# Side-chain variants of a minibinder against a DUF4351 domain-containing protein

A binder at this site has to cover aromatic and aliphatic side chains while accommodating the charged and polar groups that lie among them. The largely helical surface belongs to a DUF4351 domain-containing protein from Eubacteriales, and the sequence shown may be a single domain of it.

Target: MCKALEELEERGRQEGRLEGRLQGQIENKLKLIVKKIHKNKSFDQIVDELEEDADVVQPLYDFVLKHIDWGEDEMVQKYLENIE

Starting minibinder, 94 residues: MTKEEAKKKILEKLDKYKDKFPKEDVEKLKKALEKPDEPEGGVMSAALDVYKGSKDKKIGKNLMEANAYFNIAVEEPDKAEEALEKALEALEKI

Predicted structure:
């Protein structure tokens, strides 16, 4: 059995698992931020309620504000496409 | 730019475009901007209402963004310089 093929297959599996976890985390945070903005929450309130660093929240918040007129699913899809 | 300069620019644009918004929404936002340090919902809530009631969604959206970033500058001193720049960018689009 080729050693190089085994290493390629394992690298592919690890990359797929990591990508899925990161996408799921981003999707959840984006959807929560959308809902909290529509509930008139300030940036600080959103940061506190998400229990995240402000630096983690800021790019997501900026994107949601910029595209406030999009549906949640479109917003998530477009954000994930742009972080490639 | 300073928070006071950003507030003045927001008020200038709000006054310039006041006919694009319900009068009560304009007055609500002006009052919120007078006391931006109060425990909140004021500025962000008023800014979102102005956007939702706007006759021109581009003008309303940029005003909402400017007020949201102004509010960040009030809430987060460490982010104030960057937030105020973003507020100005939004105001310059209208």
């Amino acid at each position: 059995m080729c050693k190089a093929l085994e290493e390629l297959e394992e690298r592919g599996r690890q990359e797929g698992r990591l990508e899925g976890r990161l996408q799921g985390q981003i999707e959840n945070k984006l959807k929560l931020i959308v809902k909290k903005i529509h509930k008139n929450k300030s940036f600080d309130q959103i940061v506190d309620e998400l229990e995240e660093d402000a630096d983690v929240v800021q790019p997501l918040y900026d994107f949601v504000l910029k595209h406030i007129d999009w549906g949640e699913d479109e917003m998530v899809q477009k954000y994930l496409e742009n972080i490639e | 730019m300073t928070k006071e300069e950003a507030k003045k620019k927001i008020l200038e644009k709000l006054d310039k475009y006041k006919d694009k918004f319900p009068k009560e929404d304009v007055e609500k936002l002006k009052k919120a901007l007078e006391k931006p340090d109060e425990p909140e919902g004021g500025v962000m809530s008023a800014a979102l209402d102005v956007y939702k009631g706007s006759k021109d969604k581009k003008i309303g959206k940029n005003l909402m963004e400017a007020n949201a970033y102004f509010n960040i500058a009030v809430e987060e001193p460490d982010k104030a310089e960057e937030a105020l720049e973003k507020a100005l960018e939004a105001l310059e689009k209208i």

All structures and effects reported here are computed predictions, not measurements. Each round alters the baseline, meaning the best design so far, and is compared with it. Changes always refer to the binder.

## Round 1: Y69K

Y69K, in helix 4, is expected to hurt. The tyrosine hydrogen-bonds to target D62 and lies against both that residue and target L65. Lysine could in principle pair with the aspartate, but the variant has no reliably predicted binding position, which suggests that charge does not replace the ring and its hydroxyl.

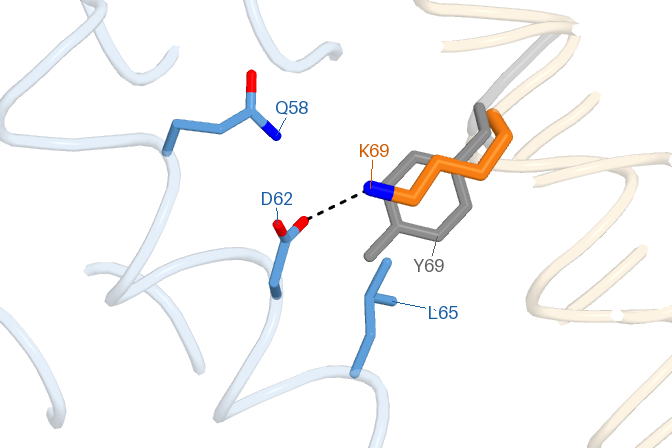
Y69K near target Q58, D62 and L65, with the old side chain in gray, the new one in orange and target residues in blue. These views use one predicted model apiece and draw its polar contacts as dashes; the text counts only contacts that most of the models share.

## Round 2: I72R

The change I72R is also expected to hurt. From helix 4, the isoleucine rests on the aromatic pair of target F43 and Y61. With arginine, the arrangement of the complex becomes uncertain. A long, charged side chain may be difficult to fit against these rings.

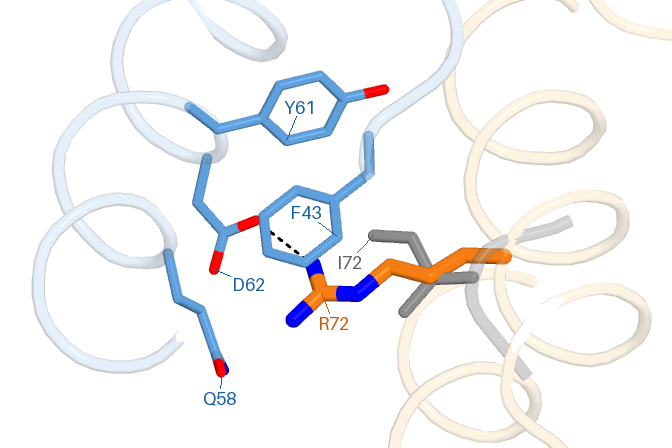
I72R with target F43, Q58, Y61 and D62.

## Round 3: K86R

In helix 5, K86R is expected to hurt. The lysine forms a salt bridge with target D62, whereas the arginine variant cannot be placed with confidence. Because the positive charge is conserved, the size or geometry of the charged group probably matters. The starting design remains the baseline.

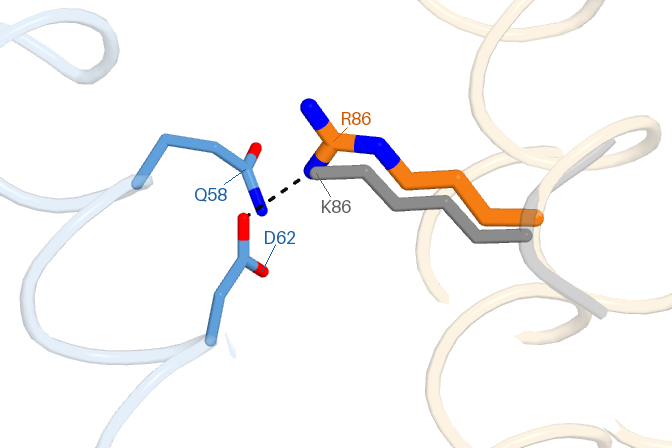
K86R beside target Q58 and D62.

## Round 4: E76I

E76I is expected to help, and it enters the baseline. In the loop after helix 4, the glutamate touches target F43 and D44, bringing its negative charge close to that of the aspartate. Isoleucine keeps the same neighbours without the charge. In this design, the gain plausibly comes from less repulsion or a more hydrophobic partner for the phenylalanine.

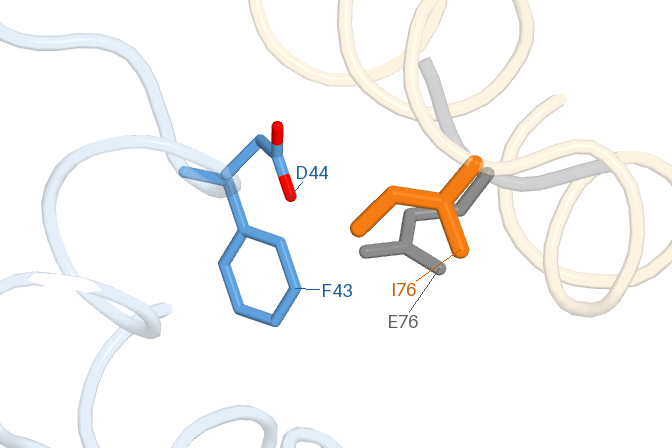
E76I next to target F43 and D44.

## Round 5: E75L

E75L is expected to hurt badly. The glutamate, at the end of helix 4, hydrogen-bonds to target S42 and to the backbone of target D44, despite the nearby acidic side chain. Leucine cannot make these bonds. The binder adopts a different pose in which the leucine meets target L65, suggesting that the glutamate helps set the binder's position.

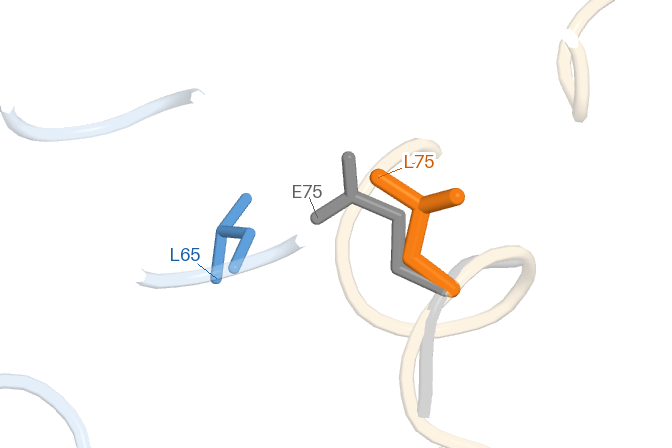
E75L with target L65, the old binder overlaid on the new pose.

## Round 6: I76M

I76M is expected to make little difference. Methionine contacts target F43 and D44 just as isoleucine does, so this loop position appears to accept either a branched or a flexible nonpolar side chain. The baseline keeps I76.

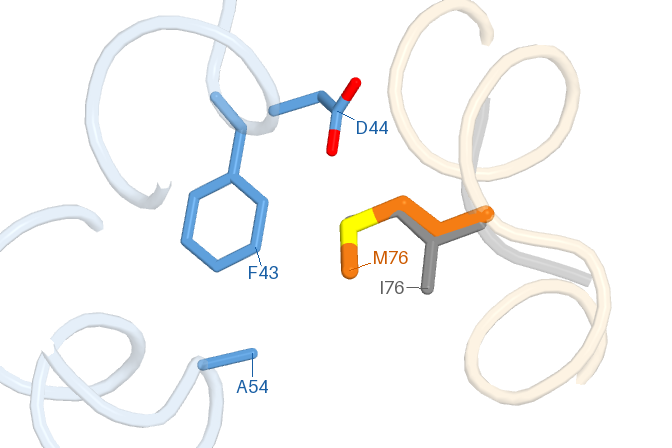
I76M among target F43, D44 and A54.

## Round 7: S45T and E75R

Together, S45T and E75R are expected to hurt severely. Binder S45, in helix 3, sits against target N40, while binder E75 bonds to target S42 and the D44 backbone. No dependable complex emerges for the variant. Loss of the glutamate's hydrogen bonds would agree with round 5, but the effects of the two changes cannot be separated.

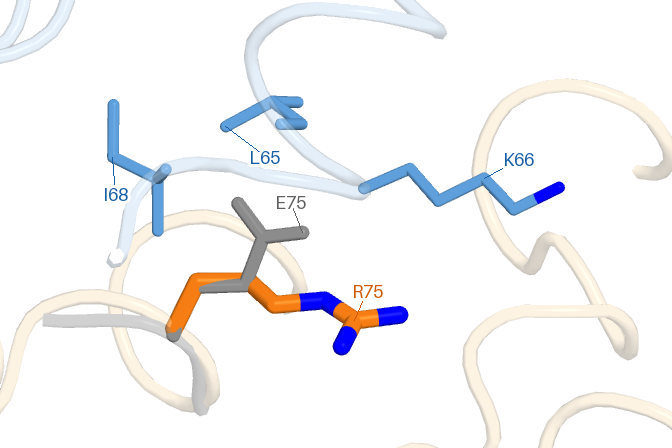
E75R with target L65, K66 and I68, the old binder superimposed on the new pose.

## Round 8: I72N

I72N is expected to hurt considerably. Isoleucine spans target F43 and Y61, whereas asparagine retains only the phenylalanine. The disturbance extends to binder K79, which loses its contact with target F43 and its hydrogen bond to target Q58. A short amide seems to give up nonpolar contact here without finding a polar partner in return.

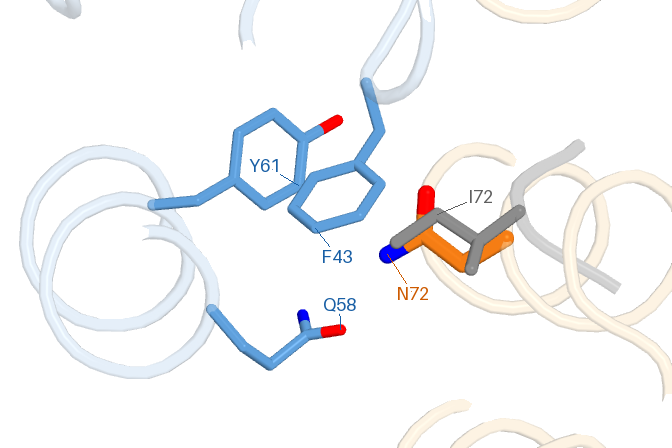
I72N facing target F43, Q58 and Y61.

## Round 9: K79A

The truncation K79A is expected to hurt a great deal. In the baseline, this loop lysine forms a salt bridge with target D55, hydrogen-bonds to target Q58 and lies along target F43. Alanine has neither the reach nor the charge for that role, which may explain why the binder's placement becomes unreliable.

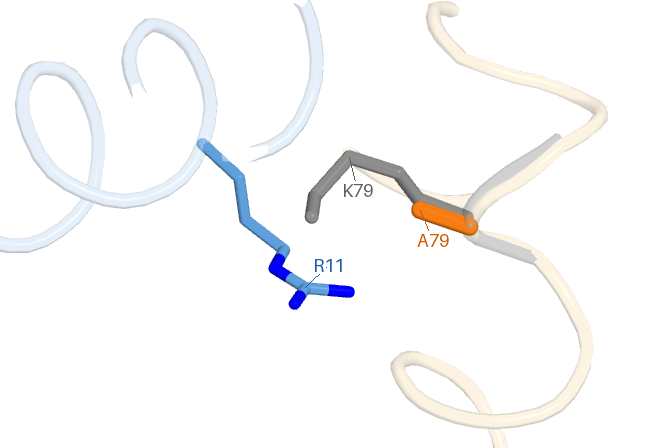
K79A with target R11, the old binder laid over the new pose.

## Round 10: M44L and E75R

Combining M44L with E75R is expected to hurt markedly. Binder M44, in helix 3, only grazes target I37, N40, K41, Y61 and L65, while binder E75 supplies the bonds to target S42 and D44. The variant's binding position is unresolved. E75R is common to this round and round 7, making it the likelier cause, although neither change is tested alone.

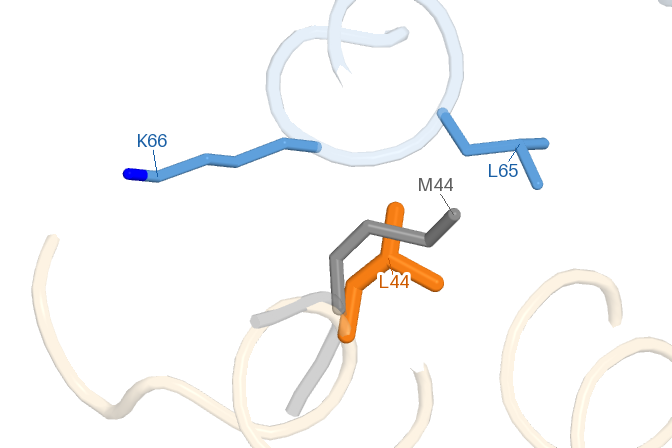
M44L with target L65 and K66, the old binder overlaid on the new pose.

## Round 11: E65I and I72Q

The pair E65I and I72Q, both in helix 4, is expected to help. Binder E65 merely brushes target L65 and K66, whereas isoleucine settles against the leucine. Binder Q72 keeps the contact with target F43 and exchanges that with target Y61 for a hydrogen bond to target Q58. Elsewhere, binder K61 gains a salt bridge with target D69.

Glutamine is one methylene longer than asparagine, which may let it reach a partner unavailable in round 8. The benefit could nevertheless come from either change or from both. Both join I76 in the baseline.

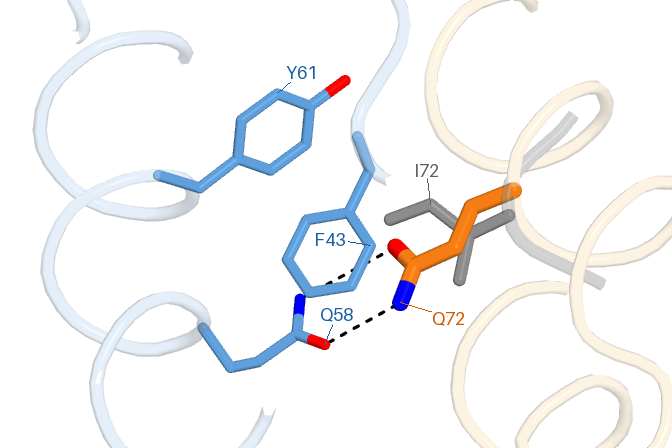
I72Q with target F43, Q58 and Y61.

## Round 12: M64A

M64A is expected to hurt. The methionine extends from helix 4 to cover target L65 and I68, while alanine makes no persistent contact with the target. The likely cost is that less of this hydrophobic patch is shielded from water.

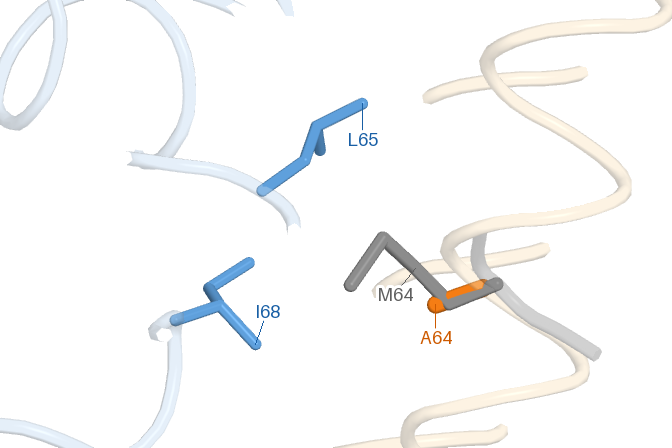
M64A opposite target L65 and I68.

## Round 13: Y69I

Y69I is expected to hurt substantially. The tyrosine now lies across target Y61, D62 and L65 and still hydrogen-bonds to the aspartate. With isoleucine, the prediction gives no trustworthy arrangement. Hydrophobicity alone appears insufficient at a position where tyrosine offers both a broad, flat face and a polar tip.

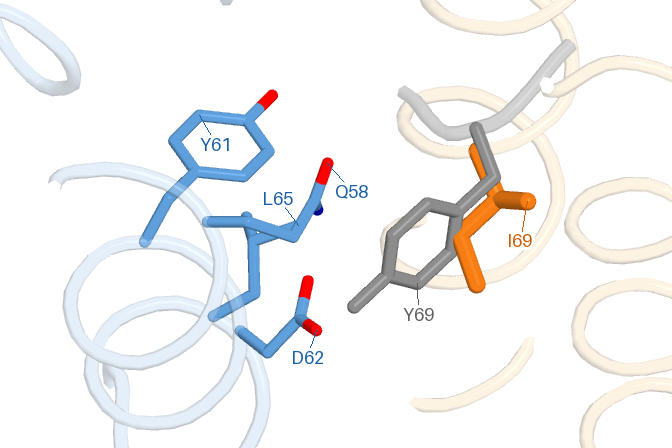
Y69I amid target Q58, Y61, D62 and L65.

## Round 14: I76E

I76E, which restores the starting residue, is expected to help and is carried forward. Glutamate touches target F43 and D44 as isoleucine does, and it brings back the close approach of like charges. These contacts do not explain the gain. The preference is opposite to that in round 4, and the designs differ by E65I and I72Q, so the better residue at position 76 appears to depend on its surroundings.

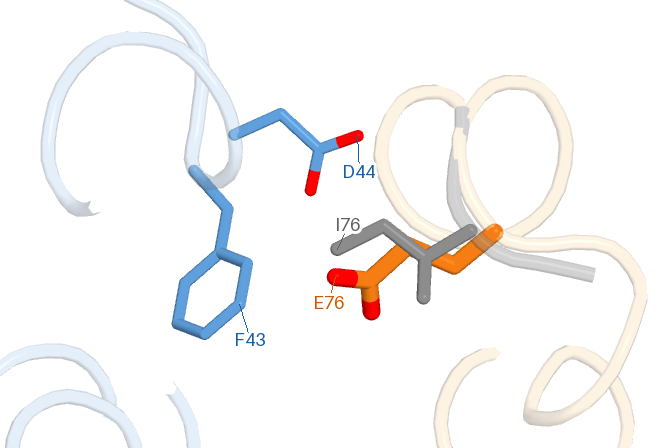
I76E beside target F43 and D44.

## Round 15: K58E

The charge reversal K58E is expected neither to help nor to hurt. At this helix 4 position, neither lysine nor glutamate holds a lasting contact with the target, which is consistent with the lack of effect. The baseline retains K58.

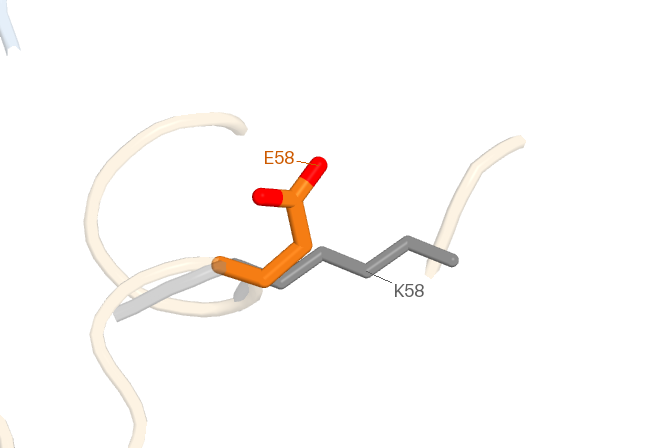
K58E, with no target residue near enough to be drawn.

## Round 16: Y69K

Applied to the current baseline, Y69K is expected to hurt greatly. Lysine forms a salt bridge with target D62, but the ring's packing against target Y61, D62 and L65 is gone. Contacts from helix 3 also shift: binder M44 leaves target N40 and S42, and binder L48 trades target I37 for H38. Taken with rounds 1 and 13, this suggests that neither charge nor aliphatic bulk substitutes for tyrosine.

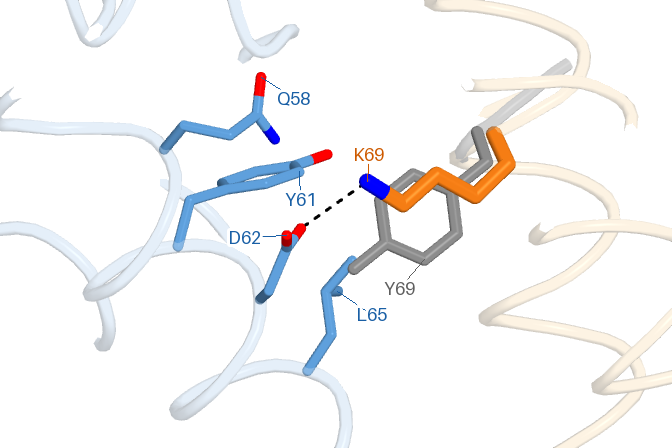
Y69K with target Q58, Y61, D62 and L65.

## Round 17: E75H

E75H is expected to hurt badly. Histidine stays against target D44 but lacks the hydrogen bonds to its backbone and to target S42. Binder L48 picks up target H38, binder K61 picks up packing against target K66, and the charge of binder E76 no longer lies close to target D44. These apparent benefits do not seem to offset the missing bonds.

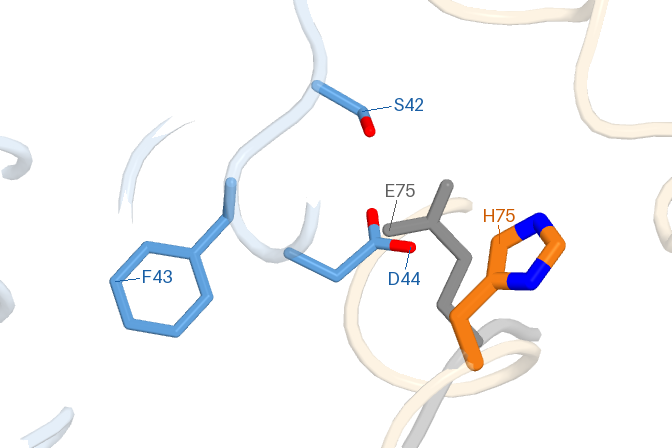
E75H near target S42, F43 and D44.

## Round 18: E75N

E75N is likewise expected to hurt severely. Asparagine touches target D44 without reproducing the glutamate's hydrogen bonds. Binder S45 gains a hydrogen bond to target N40, while binder M44 loses contact with target S42. Although asparagine can accept hydrogen bonds, the site probably requires the longer reach or the carboxylate of glutamate. The baseline keeps E75.

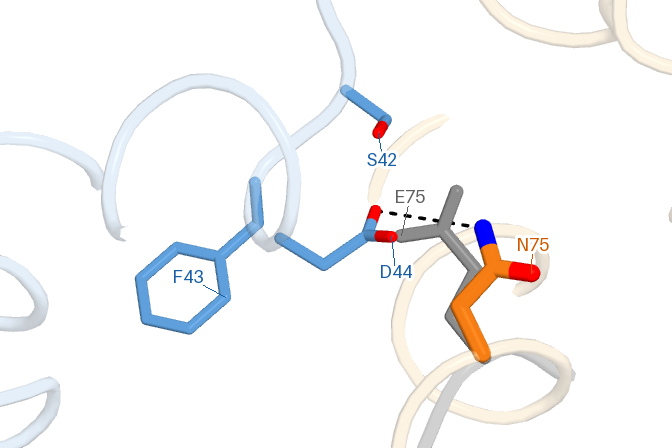
E75N near target S42, F43 and D44.

## The best design

The best design is the baseline set in round 14, and its confidently predicted interface ranks far above that of the start. Because position 76 returns to glutamate, it differs from the starting sequence only by E65I and I72Q.

Final design: MTKEEAKKKILEKLDKYKDKFPKEDVEKLKKALEKPDEPEGGVMSAALDVYKGSKDKKIGKNLMIANAYFNQAVEEPDKAEEALEKALEALEKI

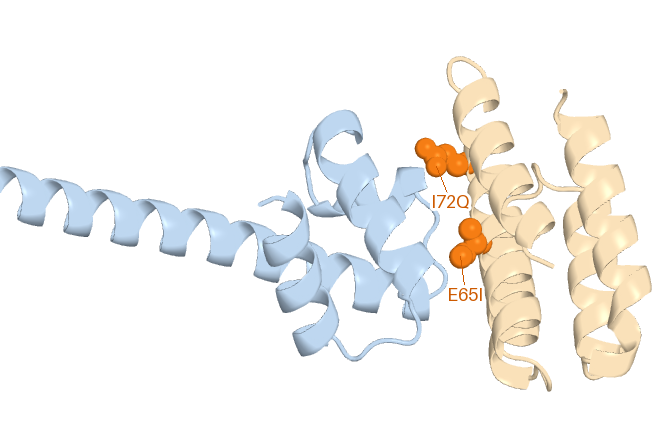
The whole final complex, with the target in pale blue, the binder in pale orange and the side chains that differ from the start as orange spheres.

## What the target wants from a binder

The predictions favor an interface carried mainly by binder helix 4. Nonpolar side chains at binder M64, I65 and A68 surround target L65, while binder M64 and Y51 cover target I68. Tyrosine is preferred at binder position 69, where it combines broad packing with a hydrogen bond to target D62. At binder position 72, the favored residues touch target F43 and also reach a further partner: target Y61 for isoleucine, or target Q58 for glutamine, which is tested only together with E65I.

Specific polar contacts border this patch. Glutamate at binder position 75, bonded to target S42 and the D44 backbone, ranks far above every alternative tried, despite the neighbouring like charge. Lysines at binder positions 79 and 86 pair with target D55 and D62, respectively. Binder K61 pairs with target D69, and helix 3 meets target I37, N40 and S42, although no single change tests those contacts. Binder position 76 is more permissive, with a preference that varies between designs.

The predictions argue against shortening binder M64 or K79 to alanine, placing arginine at 72 or 86, using asparagine at 72, and replacing binder Y69 or E75. At those last two positions, they favor keeping the existing hydrogen bonds and fit over a seemingly better match of charges.